The starting design was an antibody Fv set against a cysteine-rich CPCC domain-containing protein from Streptomyces.

Starting design: VH: QITLKESGPTLVKPTQTLTLTCTFSGFSLSDVEVRVSWIRQPPGKALEWLASISGPDLKFYNPSLKSRLTVTKDTSKNQVVLTMTNMDPVDTATYYCARIGSYGFVYWGQGTLVTVSS VL: DIQMTQSPSSLSTSVGDRVTITCRASQDIKPNLAWYQQKPGKAPKLLIYDATNLESGVASRFSGSGSGTDFTFTISSLQPEDVATYFCQQRLDGRFTFGQGTKLEIK

Target: MTGPRHHPAPPPPPLPPLEELLPCPCCGHRTLGELWAYEICPVCYWEEDPFQLRHPTSGGGPNHGLSLIEAQANYRRIGAVTEEMRRYVRPPRDDEPVDPGFRPADPGRDPFEQGPAHDPMPGDLTTLYYWRPTYWRRHLAP

Here is the predicted structure of the unmutated complex.
């Protein structure tokens, strides 16, 4: 079990044939190779964190006090999560499309969890993406 | 004030299983999504990351040791537990638990030396 | 696996001197590098994060530079309390690796 970012590597297809890249919750581009491995997105520099996706107004977690909603707004304005990180990101490649239906998180529309994360994680962690029809809380009021 | 403390046996025989507990205060894995990690340091040698666990129960292991490691948590007790099987004298090290946050490993326990010998 | 190689392995110099320690990553890690100070019998203390940023409470004589694969840690004017071992550590992903350390002593 090698690290998610070092996983090879051998020959040159831009994406693995059996696995699609996963969407970054900040920029929406499919750039992440392993689900919830705390990878840093090469397009926007968001460090993926299931807690901040579940609680998008929270500055807790690995993103230096920046909430997901703030990071999404920054990405739209300046192309990265912060001014400091602009020099380390790159534009998305043609094989890194925006995930279908992606949009900025909206607590007035999306039924995010309230308060501390007391609920257990869903069994299928791909259901955390609030913009997808498979969102685990899709039937709840905001 | 954030604190972490390692507890467990200080002497283990070869082939036995080591179980270490990290007890922490000042934060909870249920309230803020931080990772608690186990890191060891053989005497006079480099630090080696072993495993991490997060509030959503996401677990990561050093690939070279993965078959020997299990990390679990008890959120109600503010504890993280490391189990390492088939101990060998080369596993003699100081074992730390530490919390990684936005900036790196800022909070460390004092460490516990585990000696593996007959 | 991202390998971190530090240089030198030990260094002996005088109070007031400028100290330079280097760390090389086996692949591009952008600025995702931290520097730690470790005194005997103690846990490491974070000094520098994201290659160049001083952690809160760390003296301004410490600094870091570099990105990509080559990183430098500098003490502008060595003080007696800076005798320690210094480690770099990559943070590009959740599978942290550390440099082997540089032991710093005063002549």
């Amino acid at each position: 079990m090698t690290g998610p970012r070092h996983h090879p590597a051998p020959p040159p297809p831009p994406l693995p044939p059996l696995e699609e890249l996963l969407p970054c919750p900040c920029c929406g581009h499919r750039t992440l190779g392993e689900l919830w491995a705390y990878e840093i997105c090469p397009v926007c520099y968001w460090e993926e964190d299931p807690f901040q996706l579940r609680h998008p107004t929270s500055g807790g977690g690995p993103n230096h006090g920046l909430s997901l909603i703030e990071a999404q707004a920054n990405y739209r304005r300046i192309g990265a999560v912060t001014e400091e990180m602009r020099r380390y990101v790159r534009p998305p490649r043609d094989d890194e499309p925006v995930d279908p239906g992606f949009r900025p998180a909206d607590p007035g529309r999306d039924p995010f969890e309230q308060g501390p994360a007391h609920d257990p994680m869903p069994g299928d962690l791909t259901t955390l993406y609030y913009w997808r029809p498979t969102y685990w809380r899709r039937h709840l009021a905001p | 004030q954030i604190t972490l403390k390692e507890s467990g046996p200080t002497l283990v025989k070869p082939t036995q299983t080591l179980t270490l507990t990290c007890t922490f205060s000042g934060f909870s894995l249920s309230d803020v999504e931080v990772r608690v990690s186990w890191i060891r340091q053989p005497p006079g040698k480099a630090l080696e990351w072993l495993a991490s666990i997060s509030g959503p129960d996401l677990k990561f292991y050093n690939p070279s040791l993965k078959s020997r490691l299990t990390v679990t948590k008890d959120t109600s007790k503010n504890q993280v537990v490391l189990t390492m099987t088939n101990m060998d004298p080369v596993d003699t090290a100081t074992y730390y638990c530490a919390r990684i946050g936005s900036y790196g490993f800022v909070y460390w326990g004092q460490g516990t030396l585990v000696t593996v010998s007959s | 696996d991202i390998q971190m190689t530090q240089s030198p392995s030990s260094l002996s110099t005088s109070v007031g001197d400028r100290v330079t320690i280097t760390c090389r990553a086996s692949q591009d890690i952008k600025p995702n590098l931290a520097w730690y100070q470790q005194k005997p019998g103690k846990a490491p203390k974070l000094l520098i994060y994201d290659a160049t940023n001083l952690e809160s409470g760390v003296a301004s004589r410490f600094s870091g530079s570099g990105s990509g694969t080559d990183f430098t840690f500098t003490i502008s004017s060595l003080q007696p309390e800076d005798v320690a071992t210094y480690f770099c550590q990559q943070r590009l992903d959740g599978r942290f690796t550390f440099g082997q350390g540089t032991k710093l002593e005063i002549k």

Numbering is sequential along each chain, and antibody residues are marked heavy or light. Heavy CDR2 lay against a largely hydrophobic patch of target W36, Y38, P50 and M121. Heavy R35 formed a salt bridge with target E47, heavy CDR3 met target H64, and light CDR1 rested on target Y45 and Y88. All structures and binding effects here are computed and would need experimental confirmation.

## Mutant 1

Heavy P56→Y replaced a CDR2 proline that touched only target M121. Predicted affinity rose, and this became the working design. The tyrosine also reached target P50, F51 and R54, probably covering surface that proline left exposed.

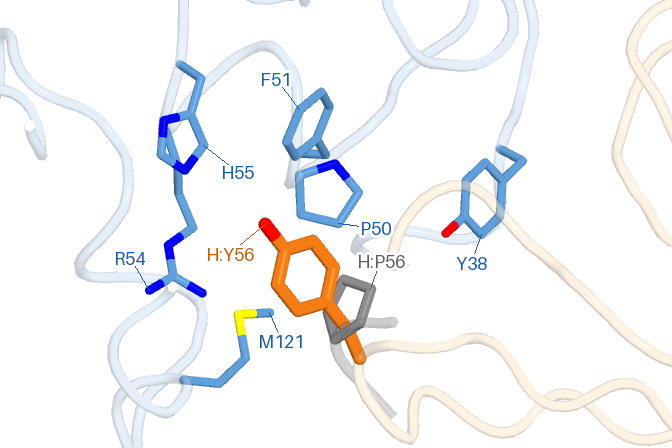
Heavy P56→Y near target P50, F51, R54 and M121, with the old side chain gray, the new orange and the target blue. Only one of the repeated predictions is pictured each time, with dashes for its possible hydrogen bonds; the text follows the consensus of the predictions, so the two can differ.

## Mutant 2

Heavy L58→Q changed a CDR2 leucine lying against target P50 and M121, while light R95→S removed a CDR3 salt bridge to target E34. The mutant was predicted to bind far worse. It could not be placed reliably, but lost hydrophobic contact, lost charge pairing or both could be responsible.

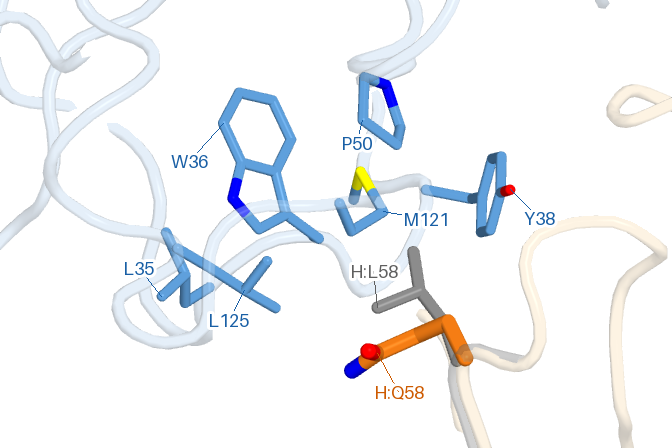
Heavy L58→Q, overlaid on the earlier pose, near target P50 and M121.

## Mutant 3

Heavy R35→N removed the CDR1 arginine contacting target Y38 and E47, and light P31→W replaced the proline against target Y45 and Y88. Predicted affinity fell sharply. No dependable pose emerged, though asparagine cannot supply the charge and tryptophan may have been too bulky.

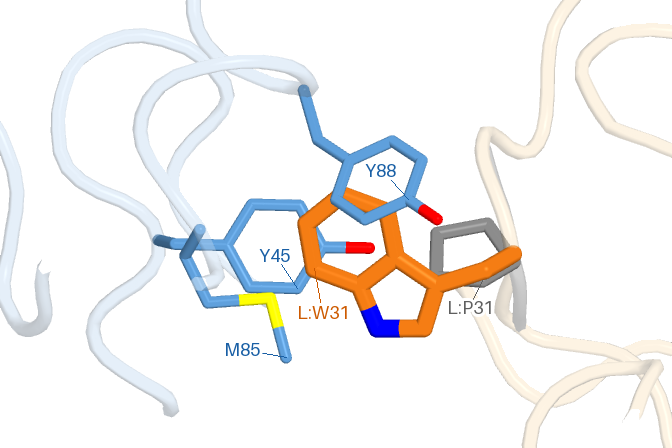
Light P31→W, overlaid on the earlier pose, near target Y45 and Y88.

## Mutant 4

Light K30→S and P31→Y altered neighbours that both touched target Y45 and Y88, the lysine also hydrogen-bonding to the latter's backbone. The pair was predicted to be severely damaging. Without a trustworthy pose, a disrupted fit against these rings remained only a plausible explanation.

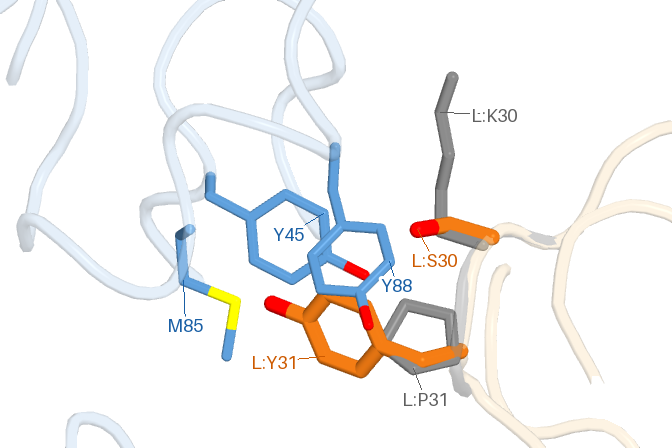
Light K30→S and P31→Y, overlaid on the earlier pose, near target Y45 and Y88.

## Mutant 5

Heavy E33→R reversed a CDR1 charge beside target F51, G60 and G61, and heavy R35→K shortened the partner of target E47. Much worse binding was predicted. The pose was uncertain, but the glutamate's hydrogen bond to the target G61 backbone was probably lost.

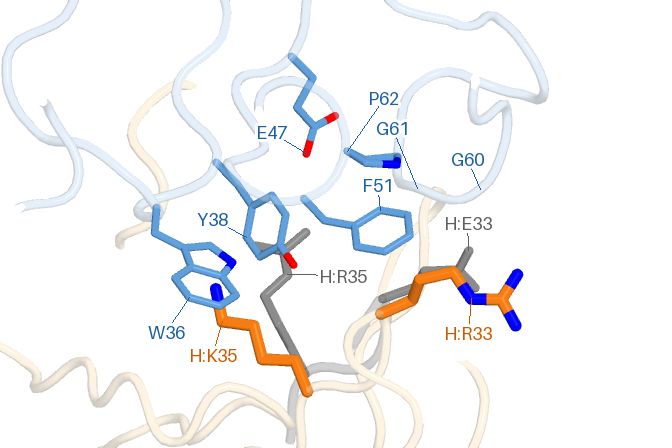
Heavy E33→R and R35→K near target E47, F51 and G61.

## Mutant 6

Heavy L58→I reshaped the residue on target P50 and M121, and heavy F60→L removed a ring against target W36, A37 and Y38. Together they were predicted to be advantageous, and both were kept. Isoleucine met target W36 and P50, while leucine retained target A37 and Y38. Compact aliphatic groups may have shared this patch more comfortably.

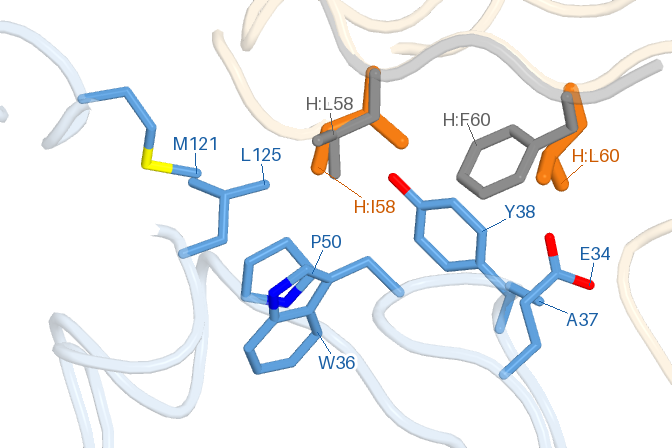
Heavy L58→I and F60→L near target W36, A37, Y38 and P50.

## Mutant 7

Heavy R35→K changed the arginine paired with target E47, and heavy L60→Y the leucine on target A37 and Y38. Predicted affinity fell steeply. Lysine still touched target Y38 but formed no salt bridge, suggesting that charge alone was insufficient. Tyrosine traded target A37 for W36, and light G94 lost its backbone hydrogen bond to that alanine.

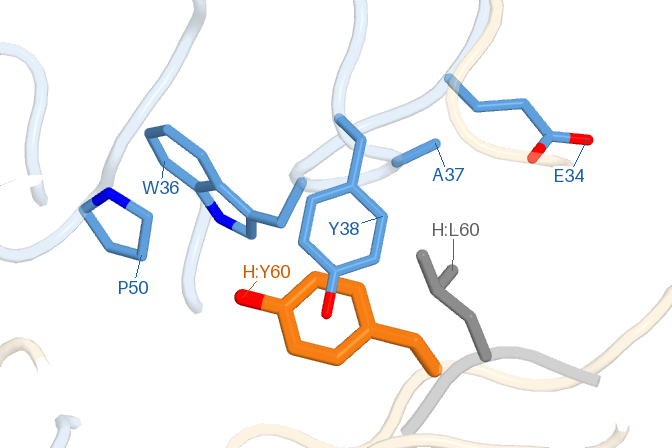
Heavy L60→Y near target W36, A37 and Y38.

## Mutant 8

Heavy I58→F enlarged the residue against target W36 and P50, while light D50→G removed a CDR2 side chain grazing target H64. This mutant was predicted to bind worse. Phenylalanine added target Y38, glycine made no lasting contact, and the antibody shifted, perhaps to accommodate the ring.

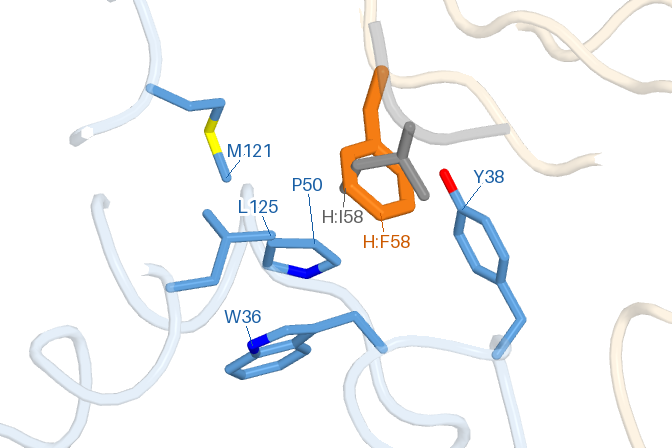
Heavy I58→F near target W36, Y38 and P50.

## Mutant 9

Heavy V32→G removed a CDR1 side chain on target F51, and heavy Y56→L replaced the tyrosine against target P50, F51, R54 and M121. Better binding was predicted, and both entered the working design. Leucine preserved those contacts, glycine only brushed target F51, and heavy S102 gained hydrogen bonds to target H64. Reduced bulk may have let the loops settle better.

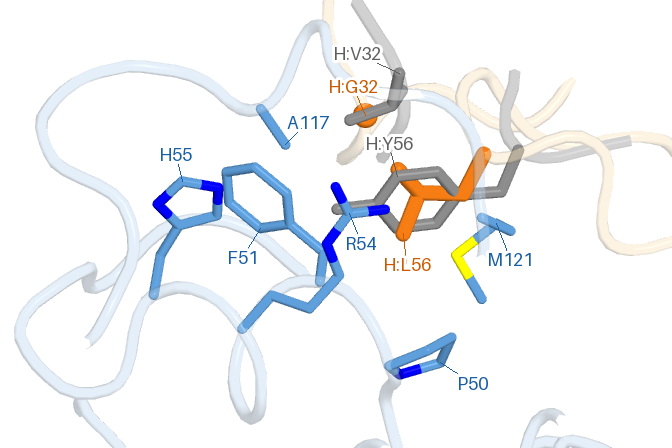
Heavy V32→G and Y56→L near target P50, F51, R54 and M121.

## Mutant 10

Heavy G32→W enlarged the glycine near target F51, and heavy S102→H replaced the CDR3 serine hydrogen-bonded to target G61 and H64. A large fall in predicted affinity followed. Tryptophan lay against target F51, but histidine made no hydrogen bonds to target H64, and heavy E33 lost its bond to target G61. Added packing apparently could not compensate.

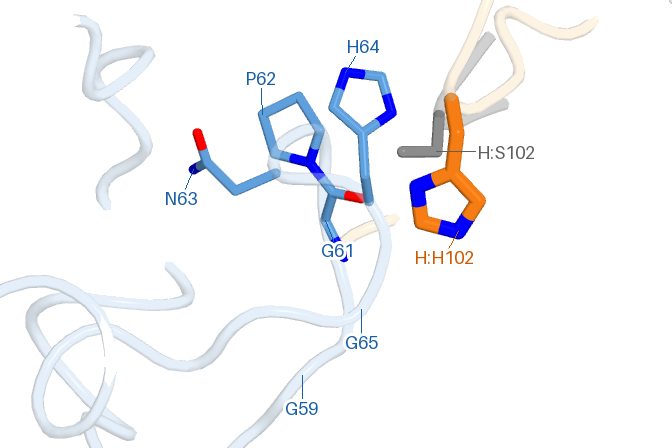
Heavy S102→H near target G61 and H64.

## Mutant 11

Heavy R35→Q neutralized the partner of target E47, and light P31→L changed the proline on target Y45 and Y88. The combination was predicted to be very damaging. The salt bridge vanished, leucine exchanged target Y45 for M85, and heavy S102 lost its hydrogen bonds to target H64. Any of these could have contributed.

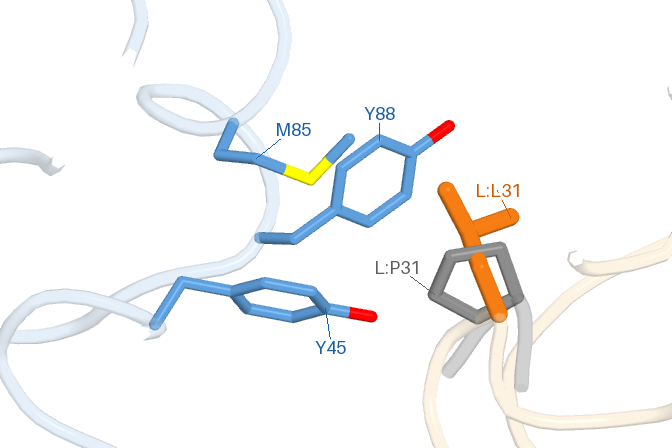
Light P31→L near target Y45, M85 and Y88.

## Mutant 12

Heavy E33→R alone replaced the glutamate that touched target F51 and G60 and bonded to the target G61 backbone. Predicted affinity fell greatly. Arginine kept the packing but bonded to the target G59 backbone instead, and heavy S102 lost hydrogen bonds to target H64. This glycine-rich loop probably suited a hydrogen-bond acceptor better than a long, positively charged donor.

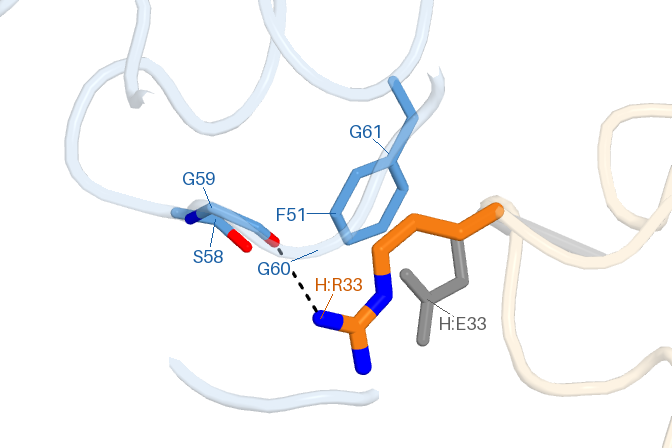
Heavy E33→R near target F51, G59, G60 and G61.

## Mutant 13

Heavy G32→M lengthened the residue skimming target F51, and heavy L60→M replaced the leucine on target A37 and Y38. Worse binding was predicted. Heavy M32 contacted target F51 and H118, but heavy M60 lost target Y38 and heavy S102 lost a hydrogen bond to target H64. These losses seemingly outweighed the gains.

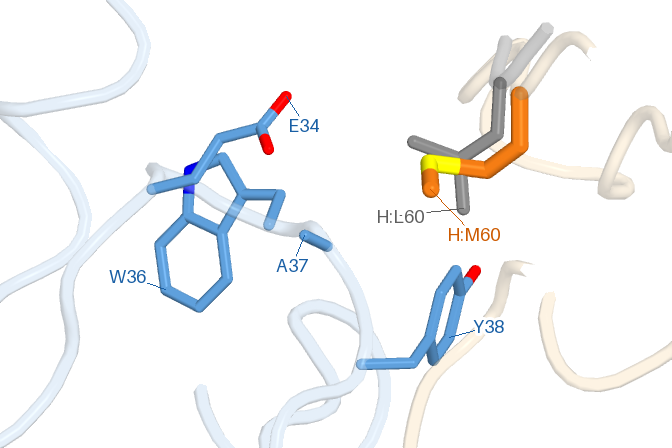
Heavy L60→M near target A37 and Y38.

## Mutant 14

Heavy E33→I removed the carboxylate bonded to target G61, and heavy L60→Y changed the contact with target A37 and Y38. The mutant was predicted to bind much worse. Isoleucine lay against target F51, G60 and G61 without the hydrogen bond, while tyrosine lost target A37. Packing may have been a poor substitute for that bond, although the tyrosine could also be responsible.

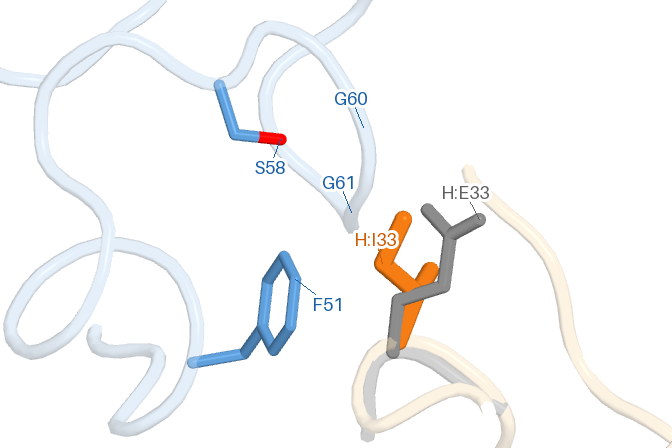
Heavy E33→I near target F51, G60 and G61.

## Mutant 15

Heavy E33→R and R35→K again altered the partners of target G61 and E47, now in the updated working design. They were predicted to be highly damaging. The antibody shifted, leaving arginine on target F51 and lysine on target Y38. Neither made its predecessor's polar interaction, suggesting that those interactions helped fix the orientation.

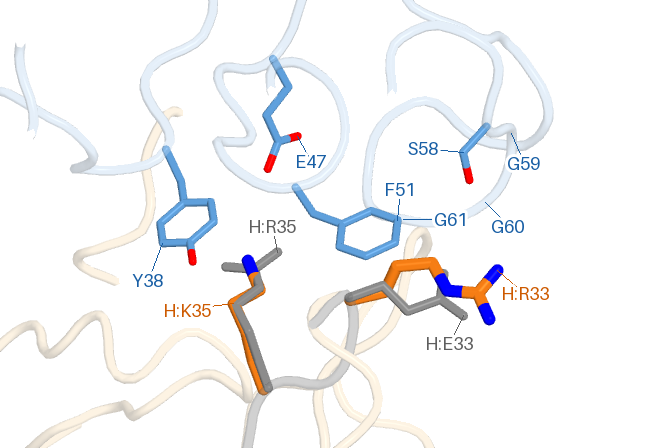
Heavy E33→R and R35→K near target Y38, E47, F51 and G61.

## Mutant 16

Light R91→D reversed a CDR3 charge paired with target E47, and light D93→S changed a residue against target E39. The pair was predicted to be tolerated, with little change, and was not kept. Aspartate only grazed target I40, while serine still met target E39. This salt bridge seemed dispensable, perhaps because heavy R35 also engaged target E47, or because removing an acid beside target E39 offset the loss.

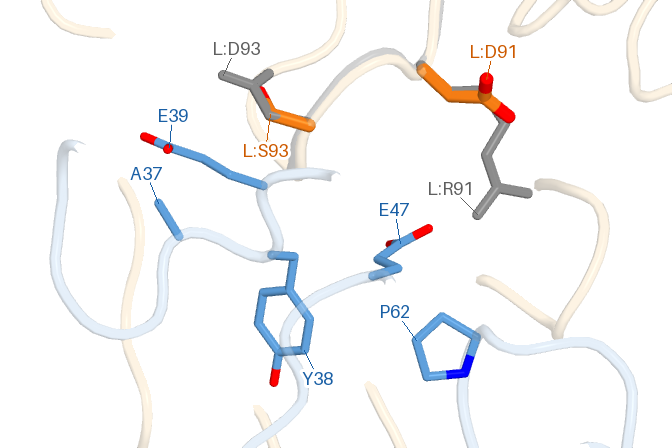
Light R91→D and D93→S near target E39 and E47.

## The resulting design

The best design came from mutant 9 and was predicted to bind far better than the start, from which it differed by heavy V32→G, P56→L, L58→I and F60→L.

Final design: VH: QITLKESGPTLVKPTQTLTLTCTFSGFSLSDGEVRVSWIRQPPGKALEWLASISGLDIKLYNPSLKSRLTVTKDTSKNQVVLTMTNMDPVDTATYYCARIGSYGFVYWGQGTLVTVSS VL: DIQMTQSPSSLSTSVGDRVTITCRASQDIKPNLAWYQQKPGKAPKLLIYDATNLESGVASRFSGSGSGTDFTFTISSLQPEDVATYFCQQRLDGRFTFGQGTKLEIK

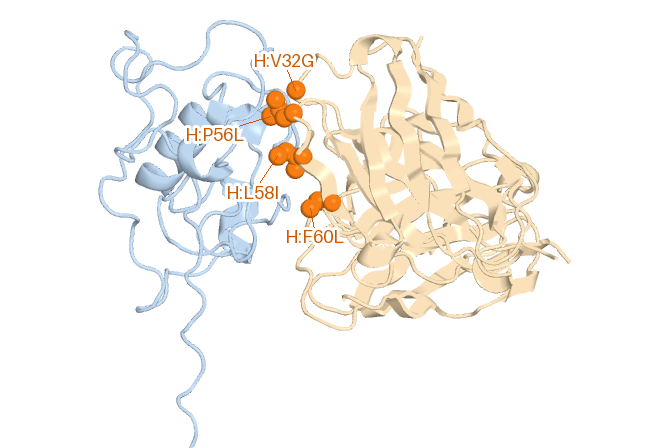
The final complex, with the target pale blue, the antibody pale orange and side chains differing from the start as orange spheres.

The predictions favored branched aliphatic side chains at heavy 56, 58 and 60, covering the patch around target W36, Y38, P50 and F51, together with glycine at heavy 32. They also favored precise polar partners: glutamate at heavy 33 for the target G61 backbone, arginine at heavy 35 for target E47, and a small serine at heavy 102 for target H64. Light K30 and P31 against target Y45 and Y88, and light R95 opposite target E34, were best retained.

The clearest thing to avoid was arginine at heavy 33, which lowered predicted affinity on its own. Paired mutations, whose effects could not be separated, also argued against replacing heavy R35 even with lysine, placing glutamine or phenylalanine at heavy 58 or tyrosine at heavy 60, and adding bulk at heavy 32, heavy 102 or light 31.